# Mutating an antibody Fv against a bacterial bAvd-like domain

A helical phenylalanine, lying near a tryptophan, gave an aromatic patch to a site otherwise rich in charged and polar residues. The site belonged to a bacterial bAvd-like domain-containing protein, and the binder was an antibody Fv.

Target sequence: MLIVKKAYDFSKWLLLHTGKFPKSYRFSIAVRIENSILEFTELVAVANMRNVKRPLLEQADEVLTRLRILVRLSFDMKFISLNSYEFGSSQISELGKMLGGWIKKA

Starting Fv: VH: QVQLVQSGAEVKKPGASVKVSCKASGYNFISDTIHWVRQAPGQGLEWIGYIEPVIGTPYYNQKFKNRVTMTRDTSTSTAYMELSRLRSEDTAVYYCARLEILEGGVYDFMGIWGQGTTLTVSS VL: DIQMTQSPSSLSASVGDRVTITCKASQSIYKNGINQLNWYQQKPGKAPKLLIYAASNLQSGVPSRFSGSGSGTDFTLTISPVQAEDFATYYCQQLAYKPFTFGAGTKLELK

Backbone model:
């Protein structure tokens, strides 16, 4: 399923970027970002396998909102470059559009 | 040693296509975007676009959007740029460059460049 | 698209001179708390070489005779003192807004 593949690929991208965060923030904001994208990926993968999908998809939407906030915070704190933030933000928006479309059909 | 090594010079006729390669070594290829820049004879530098190697998402300067395709092969650490429907004004040196991000840093810069690939488009 | 205007287009100098090259953006390139402006040196037949990033930061391995300054729209590359190996073409580039545009270049020639 396309959203699961996109989430998986984006998680690889995020892990590479959080690995570049200042050391004092790797066990706080970096870990929370990493956990958020992994949780999102798990929720959409499991929803793909379930008959009753809506509770998992709504939870995934909440997690994606948290991820957007944490990535913006990382940008505001200057842990990621402008180019990296613009790319990461665009990927989160794409995931949000795919998820929104799926929720409408569930 | 970090380096980008490009494919050799090309001579093409108008209307043809060219595919330039850029092989990376000495760093984790998927960690940074690869950008393409060209320079016509006696002219300045012109940014064409980039390929993001983890996801494989390109971004193109709108000037080239309908004629350029950027791809990569992560198994060979190689980025590619293909330019189609060639014209004489596409005669240029084509460079690849790594947009770098230092650990703990916020700066974007093109610190490592390929040697350039000369394209000549003539009848 | 952001226009990057370099001046002069060329200049002549002697070894030991102080040289100033300017770069003006058509709108502010101050973004994410950073002046998103890089300077490059290019010698004939060679790829560009990064000198300065974020307007004023010297790239590793670049001599301290190169310096960058400016903010917002107006930026300056200074070479003092000019050495024999500095005769080349210099480009600015903005990275604030895509497409990432370059200035037309400034050729520094031996007088």
């Amino acid at each position: 399923m396309l959203i699961v593949k996109k989430a998986y690929d984006f998680s690889k991208w995020l892990l590479l970027h959080t690995g570049k965060f200042p050391k004092s923030y790797r066990f706080s904001i970096a870990v929370r970002i990493e956990n958020s994208i992994l949780e999102f990926t798990e929720l959409v993968a499991v929803a793909n396998m379930r008959n009753v999908k809506r509770p998992l998809l709504e939870q995934a939407d909440e997690v994606l909102t948290r991820l957007r906030i944490l990535v913006r915070l990382s940008f505001d704190m200057k842990f990621i470059s402008l180019n990296s933030y613009e790319f990461g933000s665009s990927q989160i928006s794409e995931l949000g559009k795919m998820l929104g479309g799926w929720i409408k059909k569930a | 040693q970090v380096q980008l090594v490009q494919s050799g010079a090309e001579v093409k006729k108008p209307g043809a296509s060219v595919k330039v390669s850029c092989k990376a070594s000495g760093y984790n290829f998927i960690s940074d975007t690869i950008h393409w820049v060209r320079q016509a004879p006696g002219q300045g530098l012109e940014w064409i676009g980039y390929i993001e190697p983890v996801i494989g998402t390109p971004y193109y300067n709108q000037k080239f959007k309908n004629r350029v395709t950027m791809t990569r092969d992560t198994s060979t650490s190689t980025a590619y740029m293909e330019l189609s429907r060639l014209r004489s004004e596409d005669t240029a040196v084509y460079y690849c460059a790594r947009l770098e991000i230092l650990e703990g840093g916020v700066y974007d810069f093109m610190g490592i460049w390929g040697q350039g690939t000369t394209l000549t488009v003539s009848s | 698209d952001i226009q990057m205007t370099q001046s002069p287009s060329s200049l002549s100098a002697s070894v030991g001179d102080r040289v100033t090259i300017t770069c003006k953006a058509s709108q502010s390139i101050y973004k994410n708390g950073i002046n998103q402006l890089n300077w490059y040196q290019q010698k004939p037949g060679k790829a560009p070489k990064l000198l300065i990033y974020a307007a004023s930061n010297l790239q590793s391995g670049v001599p301290s005779r190169f310096s960058g300054s400016g903010s917002g729209t107006d930026f300056t590359l200074t070479i003092s003192p000019v050495q024999a190996e500095d005769f080349a073409t210099y480009y600015c580039q903005q990275l604030a807004y895509k497409p990432f545009t370059f200035g037309a270049g400034t050729k520094l020639e031996l007088k």

Numbering runs sequentially along each chain; binder residues are marked heavy or light, and all others are the target's. Structures and outcomes alike were computed, with no experiment behind them. The starting Fv served as the first lead.

1. The first mutant changed heavy isoleucine 30 to leucine and heavy threonine 33 to asparagine. The isoleucine rested against Leu16, while the threonine had no lasting contact. The pair was expected to lower affinity. Heavy Leu30 only grazed Leu16, and light Gln36 lost Leu82, suggesting looser packing.

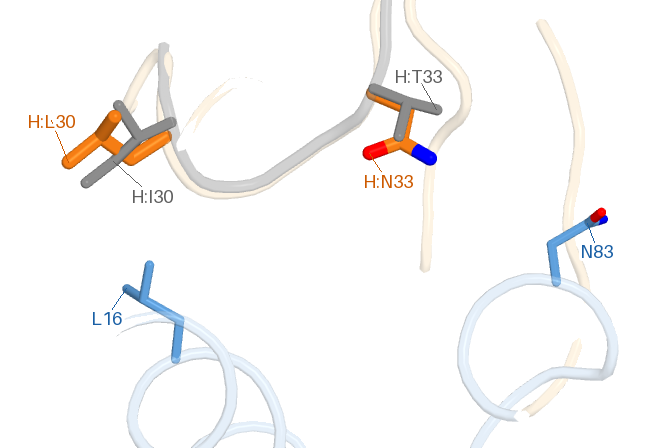
Heavy isoleucine 30 to leucine and threonine 33 to asparagine near Leu16 and Asn83, with old side chains gray, new ones orange and target residues blue. Each close-up shows one of several predicted models, with close polar atoms joined by dashes; only those that persist from model to model count as bonds in the text.

2. Heavy serine 31 to tryptophan was evaluated with light glycine 33 to glutamine. The serine's backbone hydrogen-bonded to Lys20, and the glycine brushed Lys78. This mutant was predicted to bind more weakly than the current lead. The tryptophan lay against Leu16 and Lys20, and the glutamine hydrogen-bonded to Lys78, but these gains may not have repaid the loss of the backbone bond and of heavy Asp32's salt bridge to Lys20.

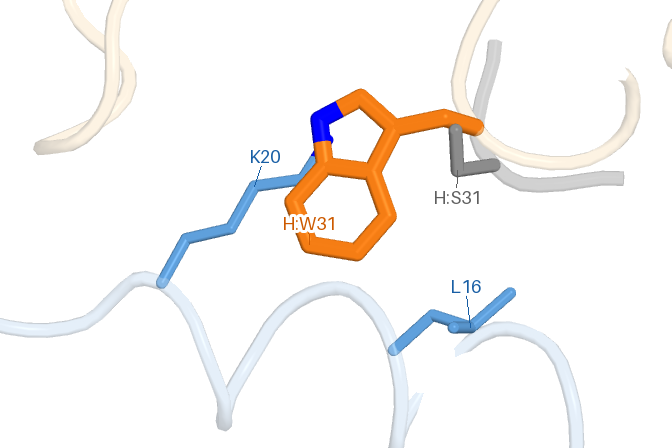
Heavy serine 31 to tryptophan, with Leu16 and Lys20.

3. Light asparagine 32 to isoleucine and light glycine 33 to glutamate altered residues lying against Phe75 and near Lys78, respectively. For predicted binding, the pair was inconsequential, and the lead stood. The isoleucine kept Phe75, and the glutamate formed a salt bridge with Lys78. Surface charge pairs often gain little over contact with water, which may have applied here.

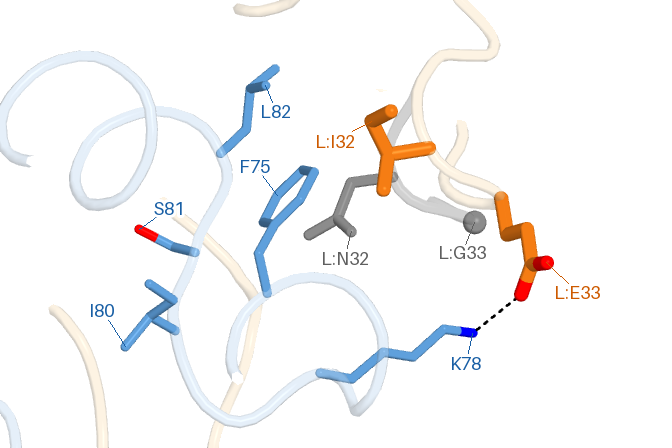
Light asparagine 32 to isoleucine and glycine 33 to glutamate, with Phe75 and Lys78.

4. Heavy threonine 33 to serine accompanied light lysine 31 to arginine. The threonine had no regular partner; the lysine touched Leu82 and paired with Glu86. On balance, modelled binding was unaffected, and neither mutation was kept. Arginine, also long and positive, reproduced the lysine's contacts, while serine added none.

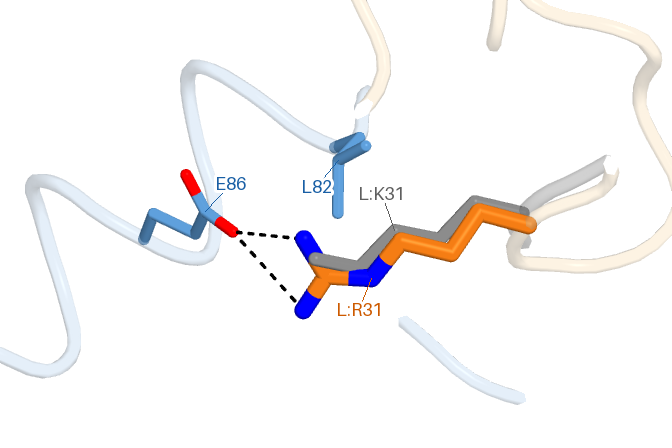
Light lysine 31 to arginine, with Leu82 and Glu86.

5. Heavy tyrosine 50 to isoleucine and light lysine 98 to phenylalanine replaced a ring that skimmed Phe87 and a salt bridge partner of Glu86. Together they strongly disfavored predicted binding. The mutant could not be placed reliably on the target, leaving its contacts unknown. Losing either the charge or the tyrosine's bulk could have been responsible.

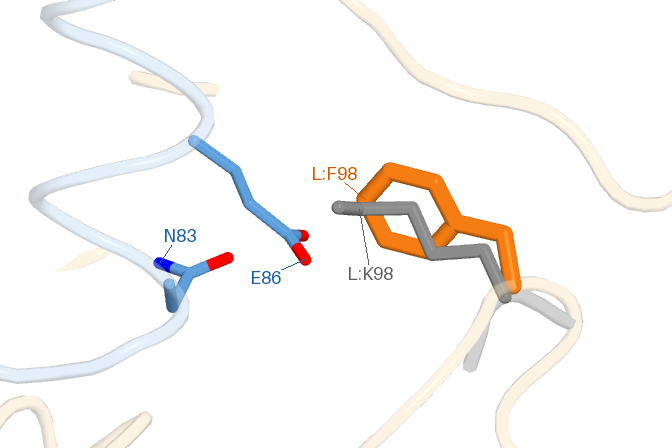
Light lysine 98 to phenylalanine, overlaid on the earlier design's pose, with Asn83 and Glu86.

6. Heavy glutamate 52 to aspartate came with heavy isoleucine 101 to leucine. The glutamate lay against Trp13 and Phe87; the isoleucine just reached His17, Lys20, Ser81 and Ser84. According to the prediction, the mutant was worse at holding the target. The aspartate kept Phe87 but traded packing on Trp13 for a hydrogen bond, and the leucine settled against His17. The shorter acid perhaps covered the aromatic patch less well.

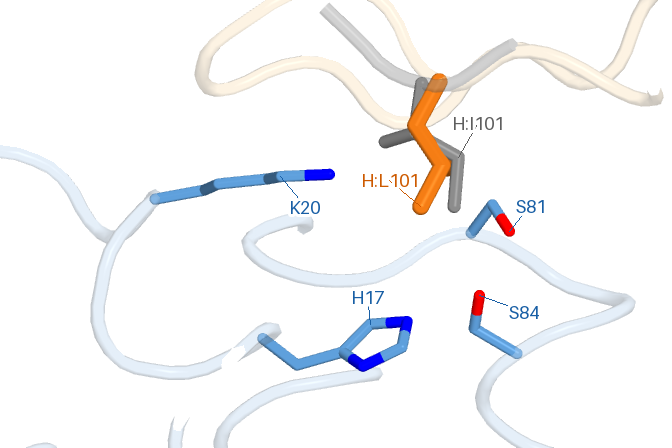
Heavy isoleucine 101 to leucine, with His17, Lys20, Ser81 and Ser84.

7. Heavy aspartate 32 to tyrosine and heavy threonine 57 to valine involved a salt bridge to Lys20 and a contact with Phe87, respectively. The mutations were expected to leave affinity intact and were not retained. Valine, shaped like threonine, kept Phe87. The tyrosine scarcely reached Lys20, suggesting that this salt bridge was dispensable.

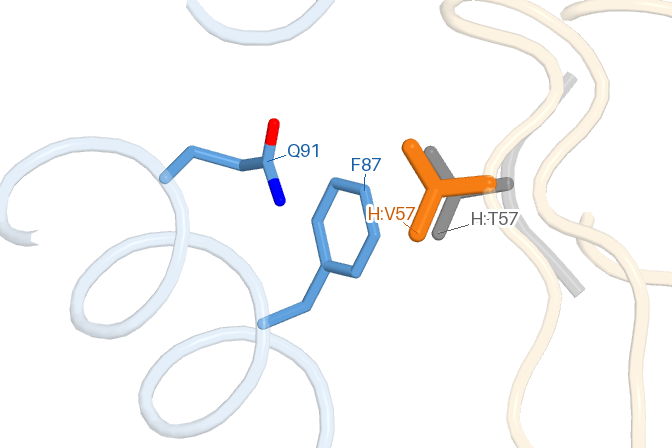
Heavy threonine 57 to valine, with Phe87 and Gln91.

8. Heavy isoleucine 55 to leucine was evaluated with heavy aspartate 108 to threonine. The isoleucine touched Asp9, Phe10, Phe87 and Gln91; the aspartate hydrogen-bonded to Ser81 and the Asn83 backbone. This mutant was predicted to bind far more weakly than the current lead, and no dependable complex emerged. Threonine probably could not replace the carboxylate's bonds, although leucine's different branching may also have mattered.

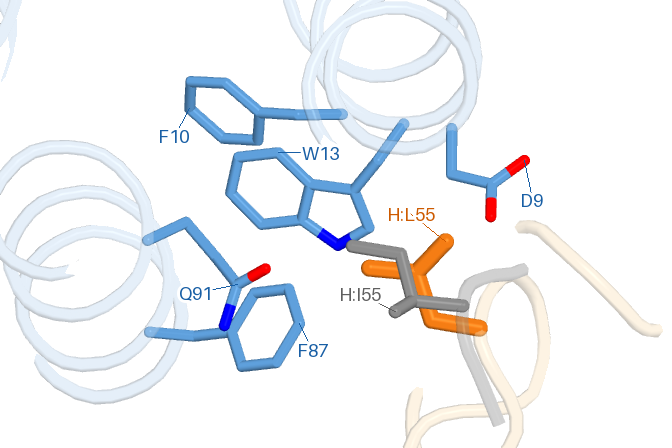
Heavy isoleucine 55 to leucine, with Asp9, Phe10, Trp13, Phe87 and Gln91.

9. Heavy threonine 57 to valine returned, now with light glutamine 36 to tyrosine. The old residues touched Phe87 and Leu82, respectively. For predicted binding the pair was beneficial, and this mutant became the current lead. Both contacts persisted, and new hydrogen bonds joined heavy Asp108 to the Leu82 backbone and light Asn32 to the Phe75 backbone, though the Lys20 salt bridge lapsed. The tyrosine may have suited the nonpolar Leu82, but neither mutation was tested alone.

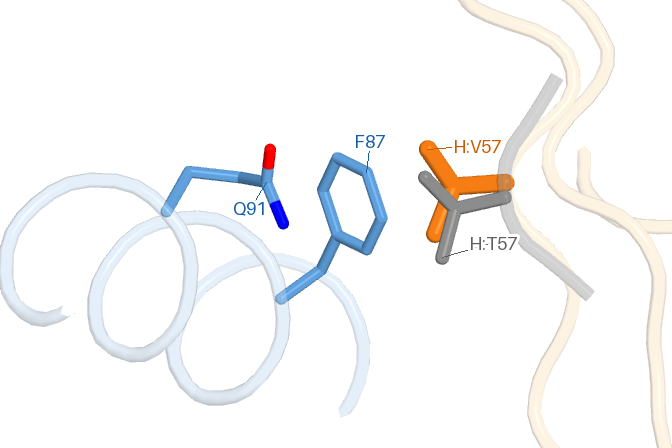
Heavy threonine 57 to valine, beside Phe87 and Gln91.

10. Heavy isoleucine 101 to valine was paired with light phenylalanine 100 to tyrosine. The isoleucine now touched Ser81, while the phenylalanine had no stable contact. The net result was improved modelled binding, and both mutations were carried forward. Valine kept Ser81, and light Tyr100 and light Lys98 both gained hydrogen bonds to Asn83. The added hydroxyl plausibly extended a polar network, though the smaller valine may have contributed.

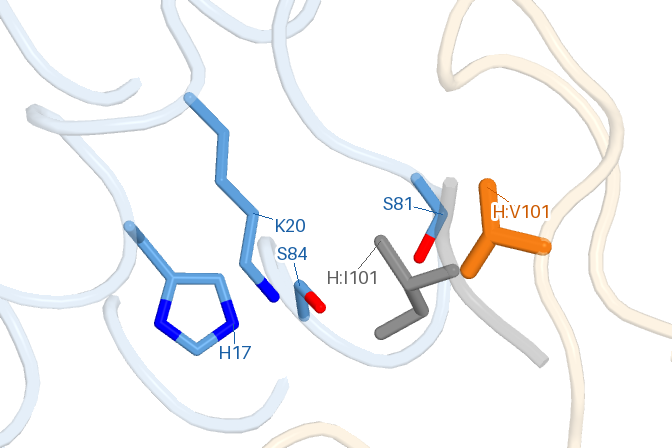
Heavy isoleucine 101 to valine, with His17, Lys20, Ser81 and Ser84.

11. Heavy valine 101 to isoleucine, a reversal at the Ser81 contact, came with light alanine 96 to leucine, which lay at the fringe of Leu82 and Glu86. The combination disfavored predicted binding. Neither new residue gained a contact, and light Lys31 lost its salt bridge to Glu86. Added bulk at either position may have displaced neighbors.

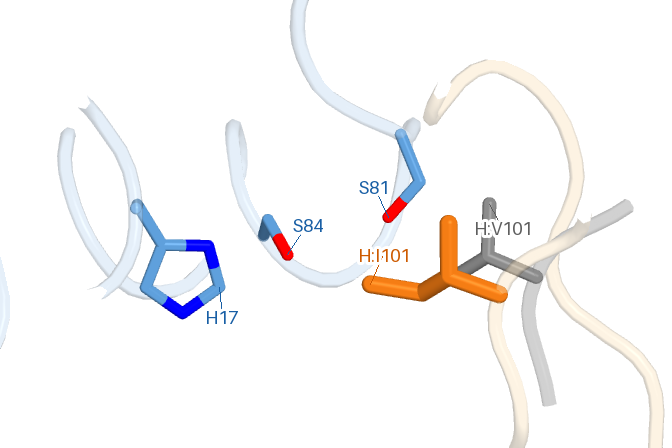
Heavy valine 101 to isoleucine, with His17, Ser81 and Ser84.

12. Heavy leucine 102 to proline accompanied light isoleucine 34 to tyrosine. The leucine made no consistent contact, and the isoleucine grazed Lys78. According to the prediction, this mutant held the target better, and it became the current lead. The tyrosine packed against Lys78 and heavy Val106 reached Ser81, although light Lys31 lost Glu86 here too. Aromatic rings suit lysine's long side chain, and the proline, still off the target, may have stiffened its loop.

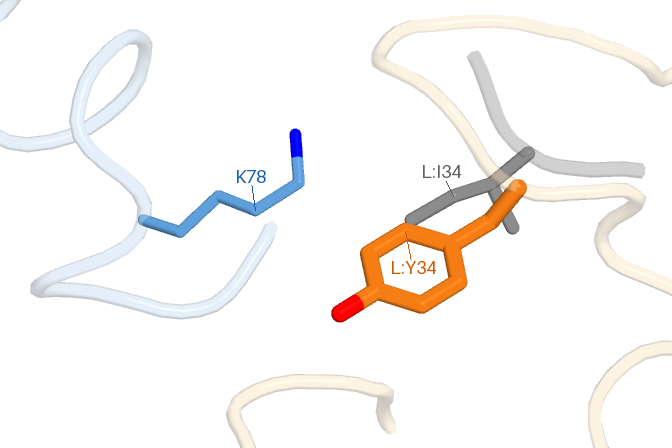
Light isoleucine 34 to tyrosine, with Lys78.

13. Heavy valine 57 to tryptophan and light lysine 31 to isoleucine replaced residues touching Phe87 and Leu82, respectively. They were expected to leave affinity unchanged, and the lead stood. The tryptophan spread across Lys6, Phe87, Gln91 and Glu94, while the isoleucine moved to Phe75. Contacts lost at Lys20 and Phe79 may have offset the broader coverage.

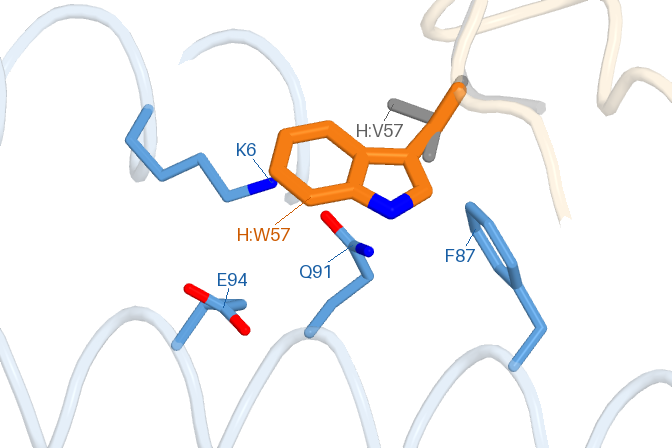
Heavy valine 57 to tryptophan, with Lys6, Phe87, Gln91 and Glu94.

14. Light tyrosine 34 to isoleucine was evaluated with light tyrosine 36 to lysine. The rings had rested on Lys78 and Leu82, respectively. This mutant was predicted to bind far more weakly than the current lead. The isoleucine lost Lys78, and heavy Val106 lost Phe79 and Ile80. The new lysine still touched Leu82, but its charge was probably ill suited to that nonpolar neighbor.

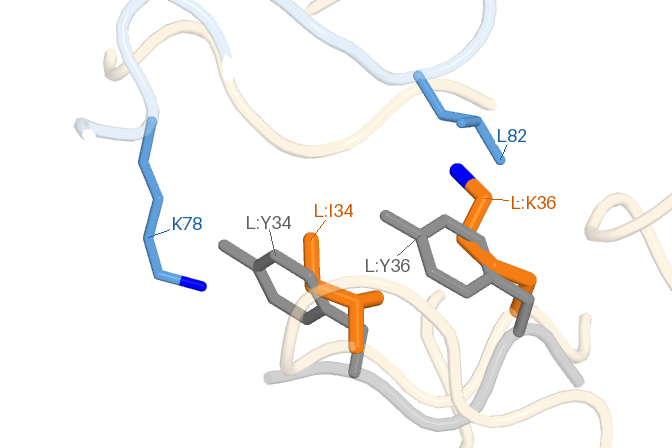
Light tyrosine 34 to isoleucine and tyrosine 36 to lysine, with Lys78 and Leu82.

15. Heavy glutamate 52 to tyrosine came with heavy valine 54 to phenylalanine. Both old residues touched Trp13, the glutamate also meeting Phe87 and the valine Lys12. For predicted binding, the pair was very harmful. The rings kept those partners, but contacts elsewhere with Lys20, Asn83 and Phe87 disappeared, suggesting that the extra bulk shifted the binder.

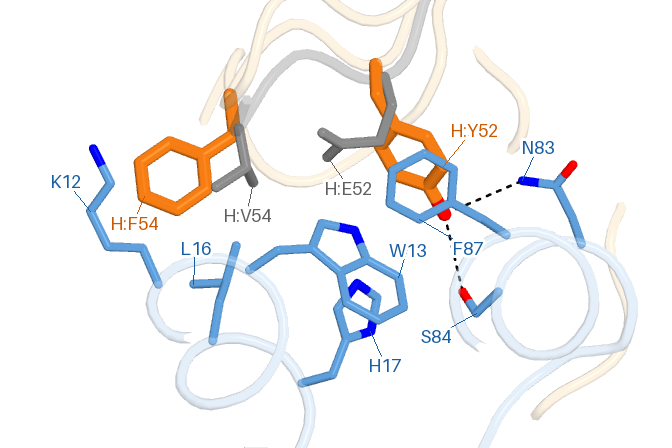
Heavy glutamate 52 to tyrosine and valine 54 to phenylalanine, with Lys12, Trp13 and Phe87.

16. Heavy threonine 33 to histidine was combined with heavy valine 106 to isoleucine. The threonine by now hydrogen-bonded to Asn83, and the valine lay along Lys78 through Ser81. The net result was poorer modelled binding. Histidine kept the bond and added Phe87, whereas isoleucine lost Phe79. These mixed changes did not clearly explain the decline.

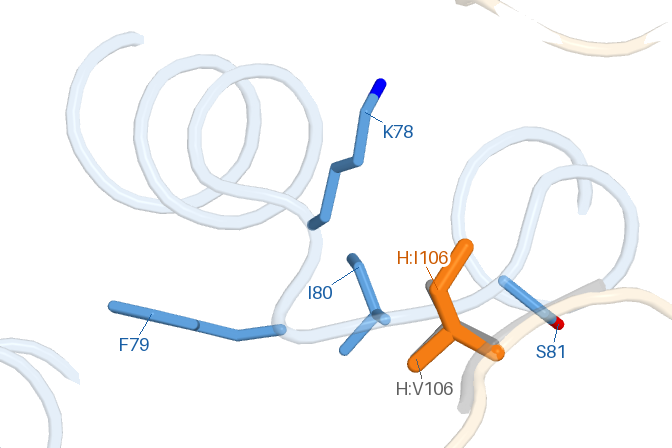
Heavy valine 106 to isoleucine, with Lys78, Phe79, Ile80 and Ser81.

The best design overall was mutant 12, which had a confidently modelled interface and was predicted to bind far better than the starting Fv. It carried heavy Val57, Val101 and Pro102 and light Tyr34, Tyr36 and Tyr100.

Final Fv: VH: QVQLVQSGAEVKKPGASVKVSCKASGYNFISDTIHWVRQAPGQGLEWIGYIEPVIGVPYYNQKFKNRVTMTRDTSTSTAYMELSRLRSEDTAVYYCARLEVPEGGVYDFMGIWGQGTTLTVSS VL: DIQMTQSPSSLSASVGDRVTITCKASQSIYKNGYNYLNWYQQKPGKAPKLLIYAASNLQSGVPSRFSGSGSGTDFTLTISPVQAEDFATYYCQQLAYKPYTFGAGTKLELK

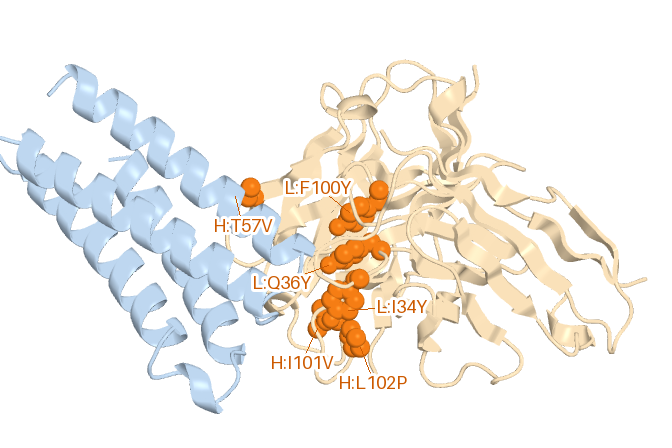
The final complex, with the target pale blue, the binder pale orange and side chains that differ from the start as orange spheres.

The predictions favored a binder that met the Trp13 and Phe87 patch with heavy Tyr50 and the moderately sized heavy Glu52, Val54, Ile55 and Val57. Along Lys78 to Leu82, they favored a compact heavy Val106 and aromatic rings at light 34 and 36. Around Asn83, they favored hydrogen-bonding groups: heavy Thr33 and Asp108, light Tyr100, and light Lys98, which also paired with Glu86.

Because mutations came in pairs, each single preference remained an inference. The predictions argued against rings at both heavy 52 and 54, and against combinations that put lysine at light 36 or removed the charge at heavy 108 or light 98. Broader coverage from heavy 57 and an extra salt bridge to Lys78 brought no predicted gain in the mutants that carried them.